Residue changes in a nanobody against the bacterial ribonuclease P protein component

The most distinctive residue of the site studied here is a lysine that three binder residues met in the starting model. It belongs to the bacterial ribonuclease P protein component, which assists a catalytic RNA in maturing transfer RNA. The binder is a nanobody, and both chains are numbered sequentially as shown.

Target sequence: MLPKAKRLNLSKDFKFVASGVKINTHNFKVMYKFKGEEEPLVGVAISKQNFKKAVDRNRAKRLCFEVLKKIYPSLKRGLNLVIMPRAQILQGSTDDLSLELGKINDIHKTD

Starting design: DVQLVESGGGSVQAGGSLRLSCAASGRTLRRYVMAWFRQAPGKEREFVVAILPKLGITSYADSVKGRFTISVDNAKDTVYLQMNSLKPEDTAVYYCAAIDSLSHRLRRPDYWGLGTQVTVSS

Modelled complex:
């Protein structure tokens, strides 16, 4: 489980991140903005339009944090990242979703 | 313009091992998700494994986890599939594939190799 210290406080930080770069991928809407050179901070925003049942929202949130845990070591310092899952992620695997977010070059450390 | 050439296929007894290679045209490993698929006689082509070489992130089909290992040699632009503890059910044509980062589906490759036959005898 990803520690709370690595999570964004969405009520305080969402507007800042949403003013940054926005990228659409097959399974996610991704928003990010850099601030300083501190450890990356990540968050998950669940749309009630995409997930009408509370059980599905909880499953989507858990899946998203598992994915973020997998990619976290590769994220650039200073990154503030929010992912918004689309409904279809409930049929996806953590590994496949991690590959998808891994392809976003600008948020990952360079080789 | 991506070219993928598989090799290393052959026949082996159940419980044996084979290593497949996929030689990729220049800089393919820097841009694409690399994958192996397989197709048994009379069946649809199925996903086996993928790797994002840049980050080392992998995804394995459940049927091969613990037995198959994907790896890359970036200096040689080559992807490997080490197949251990082979079963007759692993008999198939194995295809190397590349998935563009712009692709909307991770398991719908943009480029395919010609395939290499793997046969596992009882």
């Amino acid at each position: 489980m990803l520690p709370k210290a690595k999570r964004l406080n969405l009520s305080k930080d969402f507007k800042f991140v949403a003013s940054g770069v926005k990228i659409n991928t097959h399974n996610f809407k991704v928003m990010y903005k850099f601030k300083g050179e501190e450890e990356p901070l990540v968050g998950v925003a669940i749309s009630k339009q995409n997930f009408k049942k509370a059980v599905d929202r909880n499953r989507a949130k858990r899946l998203c944090f598992e994915v973020l845990k997998k990619i976290y070591p590769s994220l650039k310092r200073g990154l503030n990242l929010v992912i918004m899952p689309r409904a279809q992620i409930l049929q996806g695997s953590t590994d496949d979703l991690s590959l998808e977010l891994g392809k976003i070059n600008d948020i990952h450390k360079t080789d | 313009d991506v070219q993928l050439v598989e090799s290393g296929g052959g026949s082996v007894q159940a419980g044996g091992s084979l290593r497949l290679s996929c030689a990729a045209s220049g800089r393919t490993l820097r841009r694409y998700v690399m994958a192996w698929f397989r197709q048994a006689p009379g069946k649809e082509r199925e996903f086996v494994v993928a790797i994002l070489p840049k980050l080392g992130i992998t995804s394995y089909a459940d049927s091969v986890k613990g037995r198959f290992t994907i790896s890359v040699d970036n200096a040689k632009d080559t992807v490997y599939l080490q197949m251990n503890s082979l079963k007759p059910e692993d008999t198939a044509v194995y295809y190397c594939a590349a998935i563009d980062s712009l692709s909307h589906r991770l398991r719908r490759p943009d480029y395919w190799g010609l395939g290499t036959q793997v046969t596992v005898s009882s």

Nothing was tested at the bench: the structures, and every effect on binding, are a model's predictions. The lysine is target Lys103. In the starting model, binder Val33 (first binding loop, CDR1) lay against it, and Asp100 and Ser101 (third loop, CDR3) hydrogen-bonded to it through their backbones. Around it the target offers acidic Asp95, Asp96 and Glu100, greasy Leu99, and the more polar Asn105, His108 and Lys109. The second loop (CDR2) supplied Leu52, Lys54, Leu55, Ile57 and Ser59, while Leu106 and Arg107 of CDR3 reached Asp96. The starting design was the first reference; any change predicted to improve binding joined the reference for the rounds after it.

Round 1. The change was Val33Trp. Val33, in CDR1, made a small greasy contact with target Lys103, and tryptophan put a large aromatic ring in its place. The variant is expected to be a much weaker binder, so the reference kept Val33. The model could not place Trp33 with confidence. Its bulk is the likely problem.

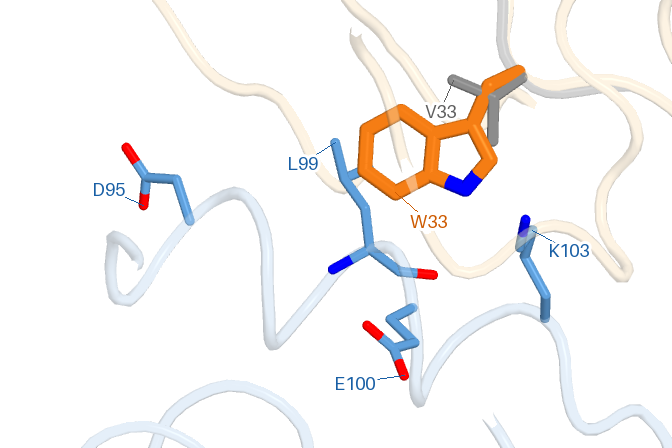
Val33Trp laid onto the earlier design's pose, with the old side chain in gray, the new one in orange and target residues Asp95, Leu99, Glu100 and Lys103 in blue. These views use one predicted model apiece and draw its polar contacts as dashes; only those that persist from model to model count as bonds in the text.

Round 2. Three changes came together, Val33Leu/Ile57Val/Ser59Ala. Val33 touched Lys103; in CDR2, Ile57 lay against Ser98 and Leu99, and Ser59 contacted Asp95 and hydrogen-bonded to Asp96. The triple variant is expected to be a much weaker binder, and the reference was unchanged. None of the new side chains had a reliable position. Alanine cannot make the side-chain hydrogen bond that serine can, which may have contributed, but the three effects cannot be separated.

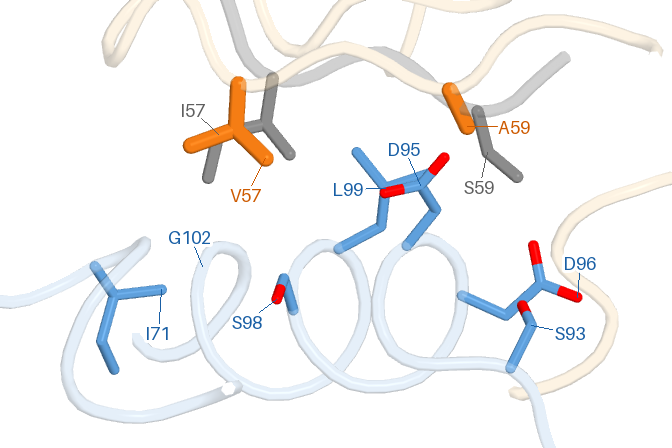
Ile57Val and Ser59Ala, near target residues Asp95, Asp96, Ser98 and Leu99.

Round 3. The next set was Val33Thr/Lys54Gly/Ser59Lys. Besides the contacts already described for Val33 and Ser59, it replaced Lys54 of CDR2, whose side chain hydrogen-bonded to Asn105. A weaker binder is expected, and the set was not carried forward. No dependable contacts were modelled for the three new residues. Glycine has no side chain with which to replace the lysine's bond, a plausible part of the loss. Lys59, with a charge opposite to that of the nearby aspartates, did not rescue the set.

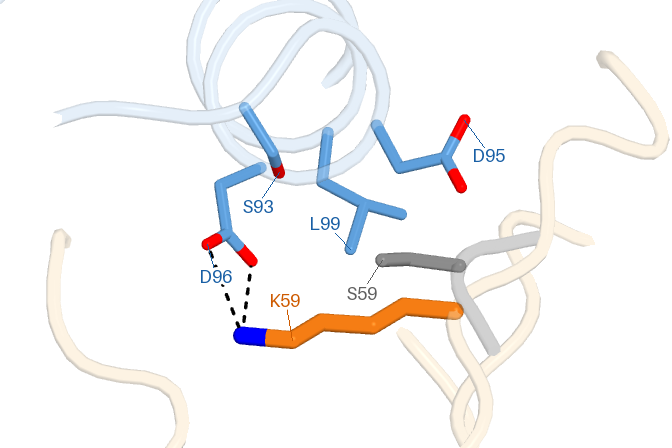
Ser59Lys, near target residues Ser93, Asp95, Asp96 and Leu99.

Round 4. Ser59Asp/Ser101Asn/Arg105Val combined one change in CDR2 with two in CDR3. Ser59 faced Asp95 and Asp96, Ser101 met Lys103 through both its backbone and a packing contact, and Arg105 only grazed His26. This variant is expected to be a much weaker binder; the reference stayed put. The new residues could not be positioned reliably. An aspartate at 59 would bring negative charge towards two target aspartates, so repulsion is a reasonable suspicion, though not an isolated cause.

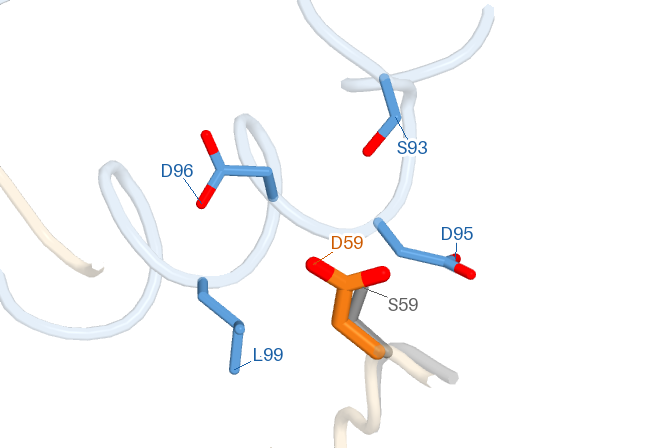
Ser59Asp, near target residues Ser93, Asp95, Asp96 and Leu99.

Round 5. Ser59His was made alone. It exchanged the small hydroxyl side chain that contacted Asp95 and hydrogen-bonded to Asp96 for a larger aromatic ring that is also polar. On its own, this change is expected to give a much weaker binder, and Ser59 was retained. The model gave no trustworthy placement for His59. Greater size is the simplest candidate explanation.

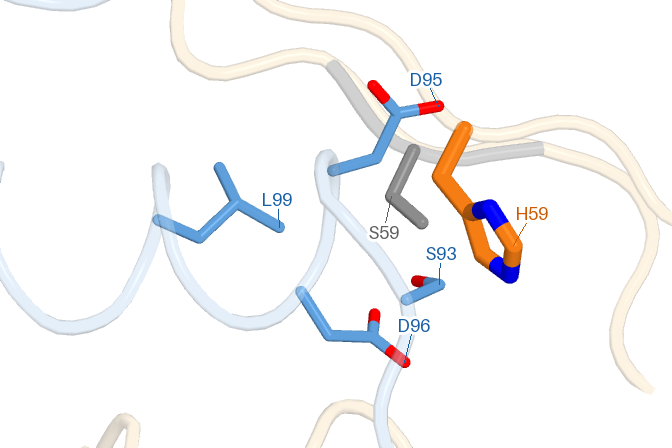
Ser59His, near target residues Ser93, Asp95, Asp96 and Leu99.

Round 6. Lys54Tyr/Leu55Glu/Ser59Thr altered three CDR2 positions. Lys54 bonded to Asn105, Leu55 nestled against Ser74, Gly102 and His108, and Ser59 served the two aspartates. The outcome was a large predicted loss: the variant is expected to be a much weaker binder and was set aside. Its new contacts were too uncertain to read. Exchanging greasy Leu55 for a charged glutamate probably cost packing, but the blame cannot be divided among the three.

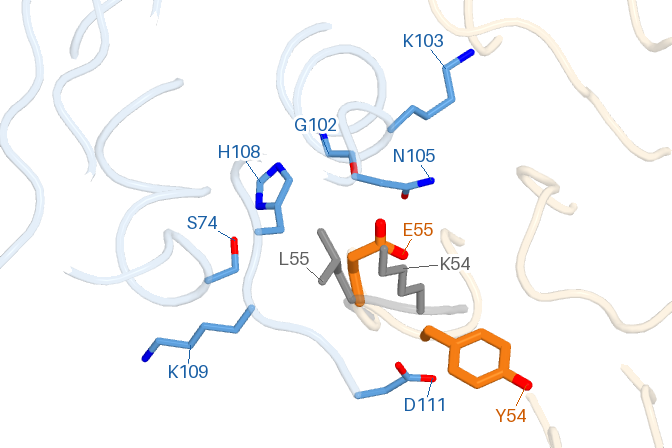
Lys54Tyr and Leu55Glu laid onto the earlier design's pose, near target residues Ser74, Gly102, Asn105 and His108.

Round 7. Ser103Gln/Leu106Glu changed two CDR3 residues. Ser103 made only slight contact with Lys103, whereas Leu106 lay against Asp96, Leu99 and Glu100. The pair is expected to be about as strong a binder as the reference, which was therefore left as it was. Gln103 brushed His26, Glu106 held no lasting contact, and the backbone bond from Ser101 to Lys103 disappeared. These losses do not explain an unchanged prediction.

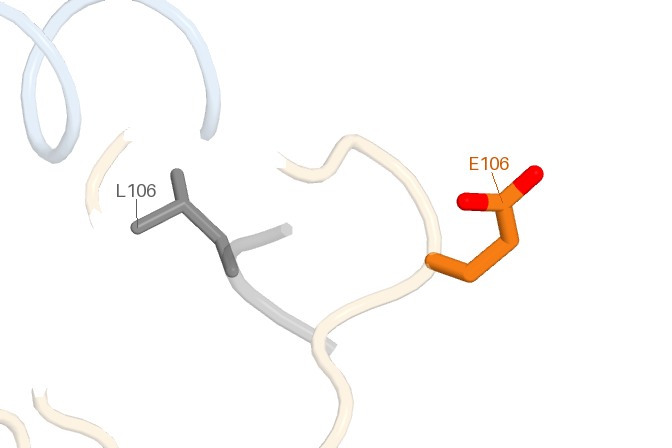
Leu106Glu, with the old binder laid onto the new pose and no target residue close enough to be drawn.

Round 8. Val33Ile was a single change in CDR1, adding one carbon to the side chain that touched Lys103. It is expected to be a stronger binder, and Ile33 entered the reference. Ile33 reached Leu99 as well as Lys103. Elsewhere, Arg31 gained a backbone hydrogen bond to Lys103, Asp100 a salt bridge to the same lysine, and Leu102 a contact with Thr25, while the Ser101 backbone bond was lost. The slightly larger greasy side chain probably helped by covering more of the target.

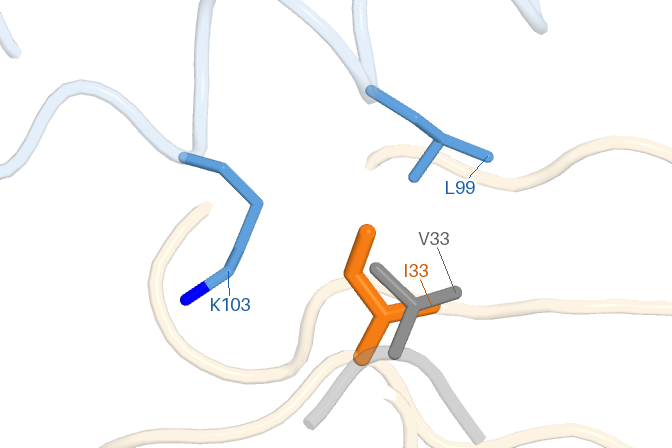
Val33Ile, near target residues Leu99 and Lys103.

Round 9. Leu52Glu/Lys54Leu exchanged character between two CDR2 positions, one gaining a charge and the other losing one. Leu52 lay against Gly102, and in the new reference the Lys54 side chain hydrogen-bonded to the backbone of Lys109. The pair is expected to be a weaker binder and was not adopted. Glu52 did form a salt bridge with Lys103, but Leu54 made only light contacts with Lys103 and Asn105. The binder shifted, losing the Lys103 contacts of Arg31, Asp100 and Leu102. One new salt bridge apparently did not repay those losses.

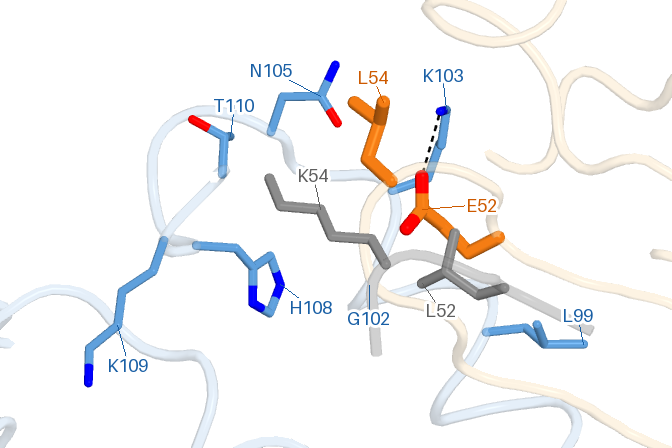
Leu52Glu and Lys54Leu, near target residues Gly102, Lys103, Asn105 and Lys109.

Round 10. Lys54Arg/Ile57Ser also fell in CDR2. Lys54 held the backbone of Lys109, and Ile57 packed against Ser98 and Leu99. Together the changes are expected to make a stronger binder, and both joined the reference. The Arg54 side chain hydrogen-bonded to Asn105 and to the backbones of Gly102 and Lys109. Ser57 merely grazed Leu99. Arg30 gained a salt bridge with Asp111, and Ser59 packed against Asp96. Arginine's capacity for several hydrogen bonds is a likely contributor, though Ser57 was never tested apart from it.

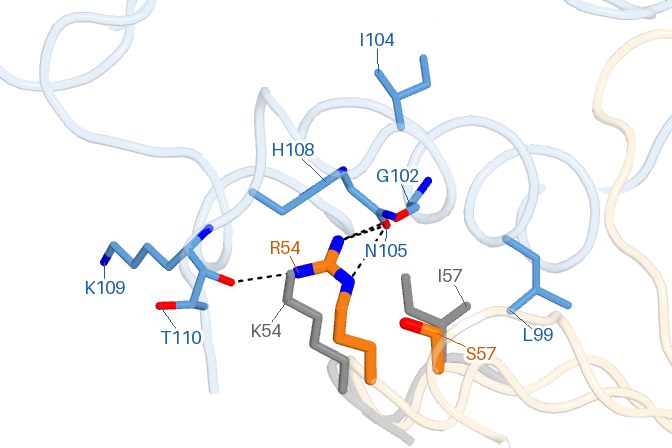
Lys54Arg and Ile57Ser, near target residues Leu99, Gly102, Asn105 and Lys109.

Round 11. Leu55Ile replaced one greasy residue with another of equal size but different branching. Leu55 rested on Ser74, Gly102 and His108. The single change is expected to yield a much weaker binder, so Leu55 remained. Ile55 made only loose contacts with those residues, Ile71 and Ser98. Arg54 gained packing on His108 and Ile99 a backbone bond to Lys103, but Arg31 lost its backbone bond to that lysine, and Leu52 and Ser59 lost packing. The different side-chain shape seems to suit this spot poorly.

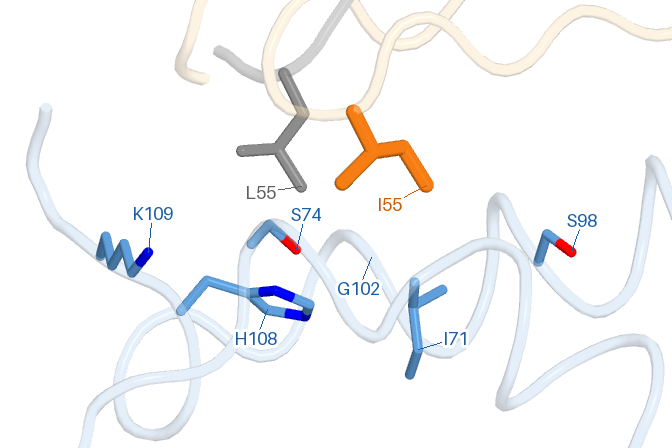
Leu55Ile, near target residues Ile71, Ser74, Gly102 and His108.

Round 12. Leu52Asp/Ser57Asp/His104Arg placed two acids in CDR2 and a positive charge in CDR3. Leu52 packed against Gly102 and Lys103; Ser57 and His104 had only slight contacts, with Leu99 and His26 respectively. This set is expected to be a much weaker binder and left the reference untouched. No new contact could be trusted. Losing the greasy side chain at 52 may have hurt, but the three changes were not separated.

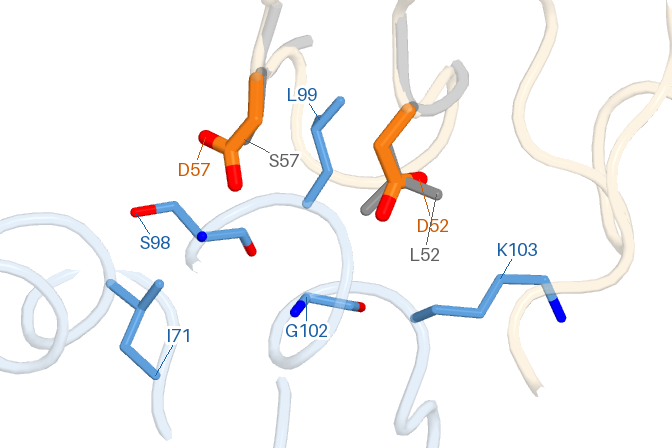
Leu52Asp and Ser57Asp laid onto the earlier design's pose, near target residues Ser98, Leu99, Gly102 and Lys103.

Round 13. Ile99Val/Ser101Asn/Arg108Glu altered three CDR3 residues with little direct role: Ile99 skimmed Lys103, while Ser101 and Arg108 had no stable target contact in the reference. The trio is expected to be a stronger binder, and all three changes were carried forward. Val99 still skimmed Lys103, and the other two still held nothing steadily. The contacts therefore do not explain the gain, nor show which change supplied it.

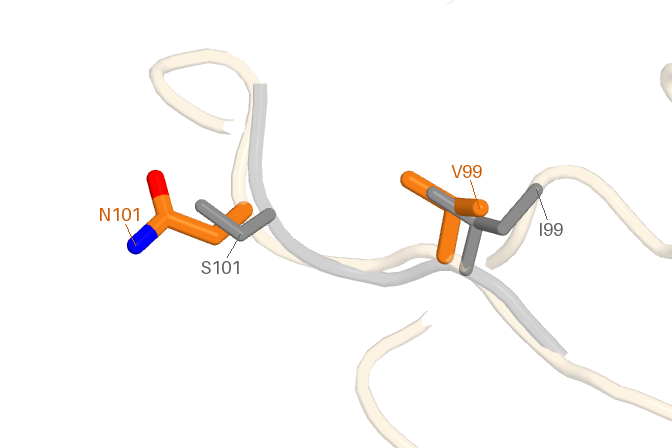
Ile99Val and Ser101Asn, with no target residue close enough to be drawn.

Round 14. Arg30Tyr/Tyr32Phe changed two CDR1 residues at the margin of the interface. In the reference, Arg30 came lightly near Asp111 and Tyr32 lightly near Lys103. The double change is expected to be a weaker binder, and it was dropped. Tyr30 moved its slight contact to Asn105, and Phe32 kept the one with Lys103. Losing a positive charge near Asp111 may have mattered, but the pair was tested only together.

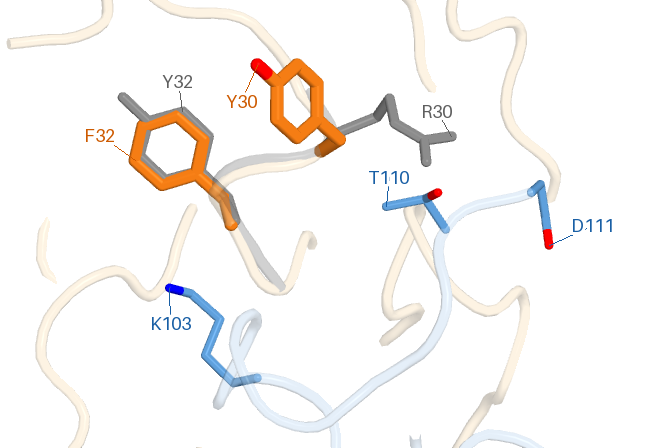
Arg30Tyr and Tyr32Phe, near target residues Lys103, Thr110 and Asp111.

Round 15. Ser59Thr/Ser103Thr added a methyl group at each of two positions. Ser59 packed on Asp95 and hydrogen-bonded to Asp96; Ser103 lightly touched Asn24, Thr25 and His26. A much weaker binder is expected, and both serines stayed. Yet Thr59 kept the bond to Asp96 and packed on both aspartates, Thr103 gained a backbone bond to His26, and Ser57 packed on Leu99. Only Leu106 lost its Leu99 contact. These contacts do not account for so large a loss.

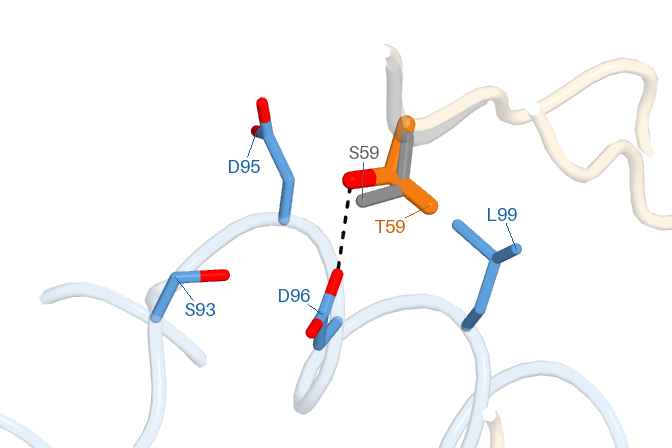
Ser59Thr, near target residues Ser93, Asp95, Asp96 and Leu99.

Round 16. Leu102Tyr stood alone in CDR3. Leu102 packed against Thr25 and Lys103 and shared a backbone-to-backbone hydrogen bond with His26. The tyrosine variant is expected to be a much weaker binder, and Leu102 was kept. Tyr102 lay against Lys103 and Ile104 instead, without the Thr25 and His26 contacts. Arg31 lost its backbone bond to Lys103, and Leu52 its packing there. The larger ring probably could not occupy the leucine's place.

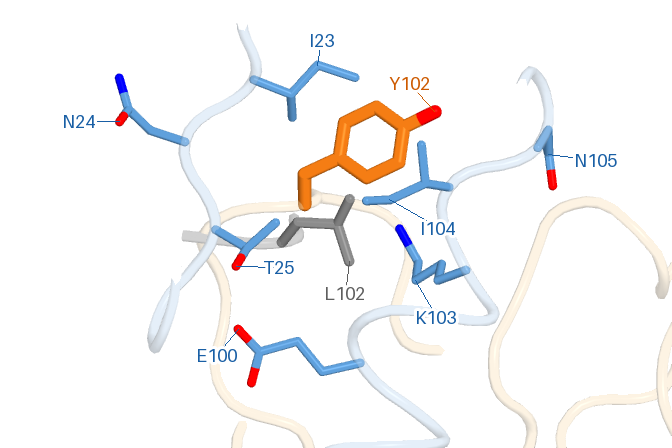
Leu102Tyr, near target residues Thr25, Lys103, Ile104 and Asn105.

The best design was thus the reference from round 13, carrying Val33Ile/Lys54Arg/Ile57Ser/Ile99Val/Ser101Asn/Arg108Glu. It is expected to be a much stronger binder than the starting design, and its interface was modelled with confidence.

Final design: DVQLVESGGGSVQAGGSLRLSCAASGRTLRRYIMAWFRQAPGKEREFVVAILPRLGSTSYADSVKGRFTISVDNAKDTVYLQMNSLKPEDTAVYYCAAVDNLSHRLREPDYWGLGTQVTVSS

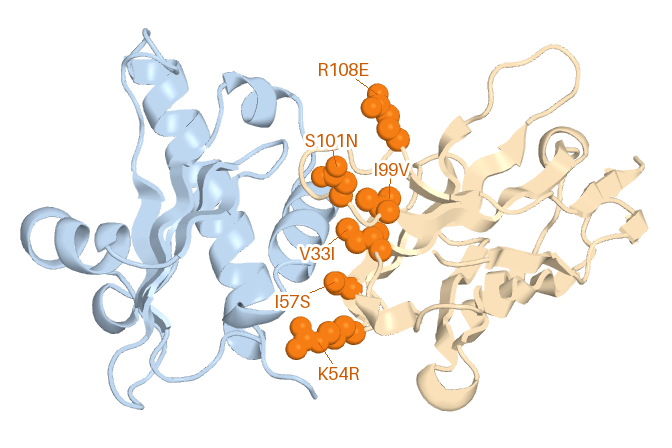
The whole final complex, with the target in pale blue, the binder in pale orange and the side chains that differ from the start as orange spheres.

The predictions favor a binder that surrounds target Lys103 with varied contacts: greasy packing from Ile33, Leu52 and Leu102, a backbone bond from Arg31, and both a backbone bond and a salt bridge from Asp100. Position 33 wants a modest greasy side chain; isoleucine improved on valine, while tryptophan appeared too large. Leucine is favored at 102 over tyrosine and at 55 over isoleucine, each judged by a single change, so shape matters as well as greasiness.

At 54, a long side chain able to form several hydrogen bonds suits Asn105 and the nearby target backbone. Arginine did this, though it arrived with Ser57. Position 59 favors the small, polar serine beside Asp95 and Asp96. Histidine alone was predicted to be much worse, and alanine, lysine, aspartate and threonine all appeared in weaker combinations. Arg107, never changed, offers a positive charge to Asp96.

The predictions advise against bulky rings at 33 and 102, and against giving up leucine at 52 for an acid, even one that can pair with Lys103; that last lesson rests on combined changes. Leu106 packs on Asp96 and Leu99, yet its replacement by glutamate, alongside Ser103Gln, made no predicted difference, so its importance is uncertain. Residues 99, 101 and 108 show that changes with little direct contact can accompany a predicted gain, for reasons the contacts do not reveal.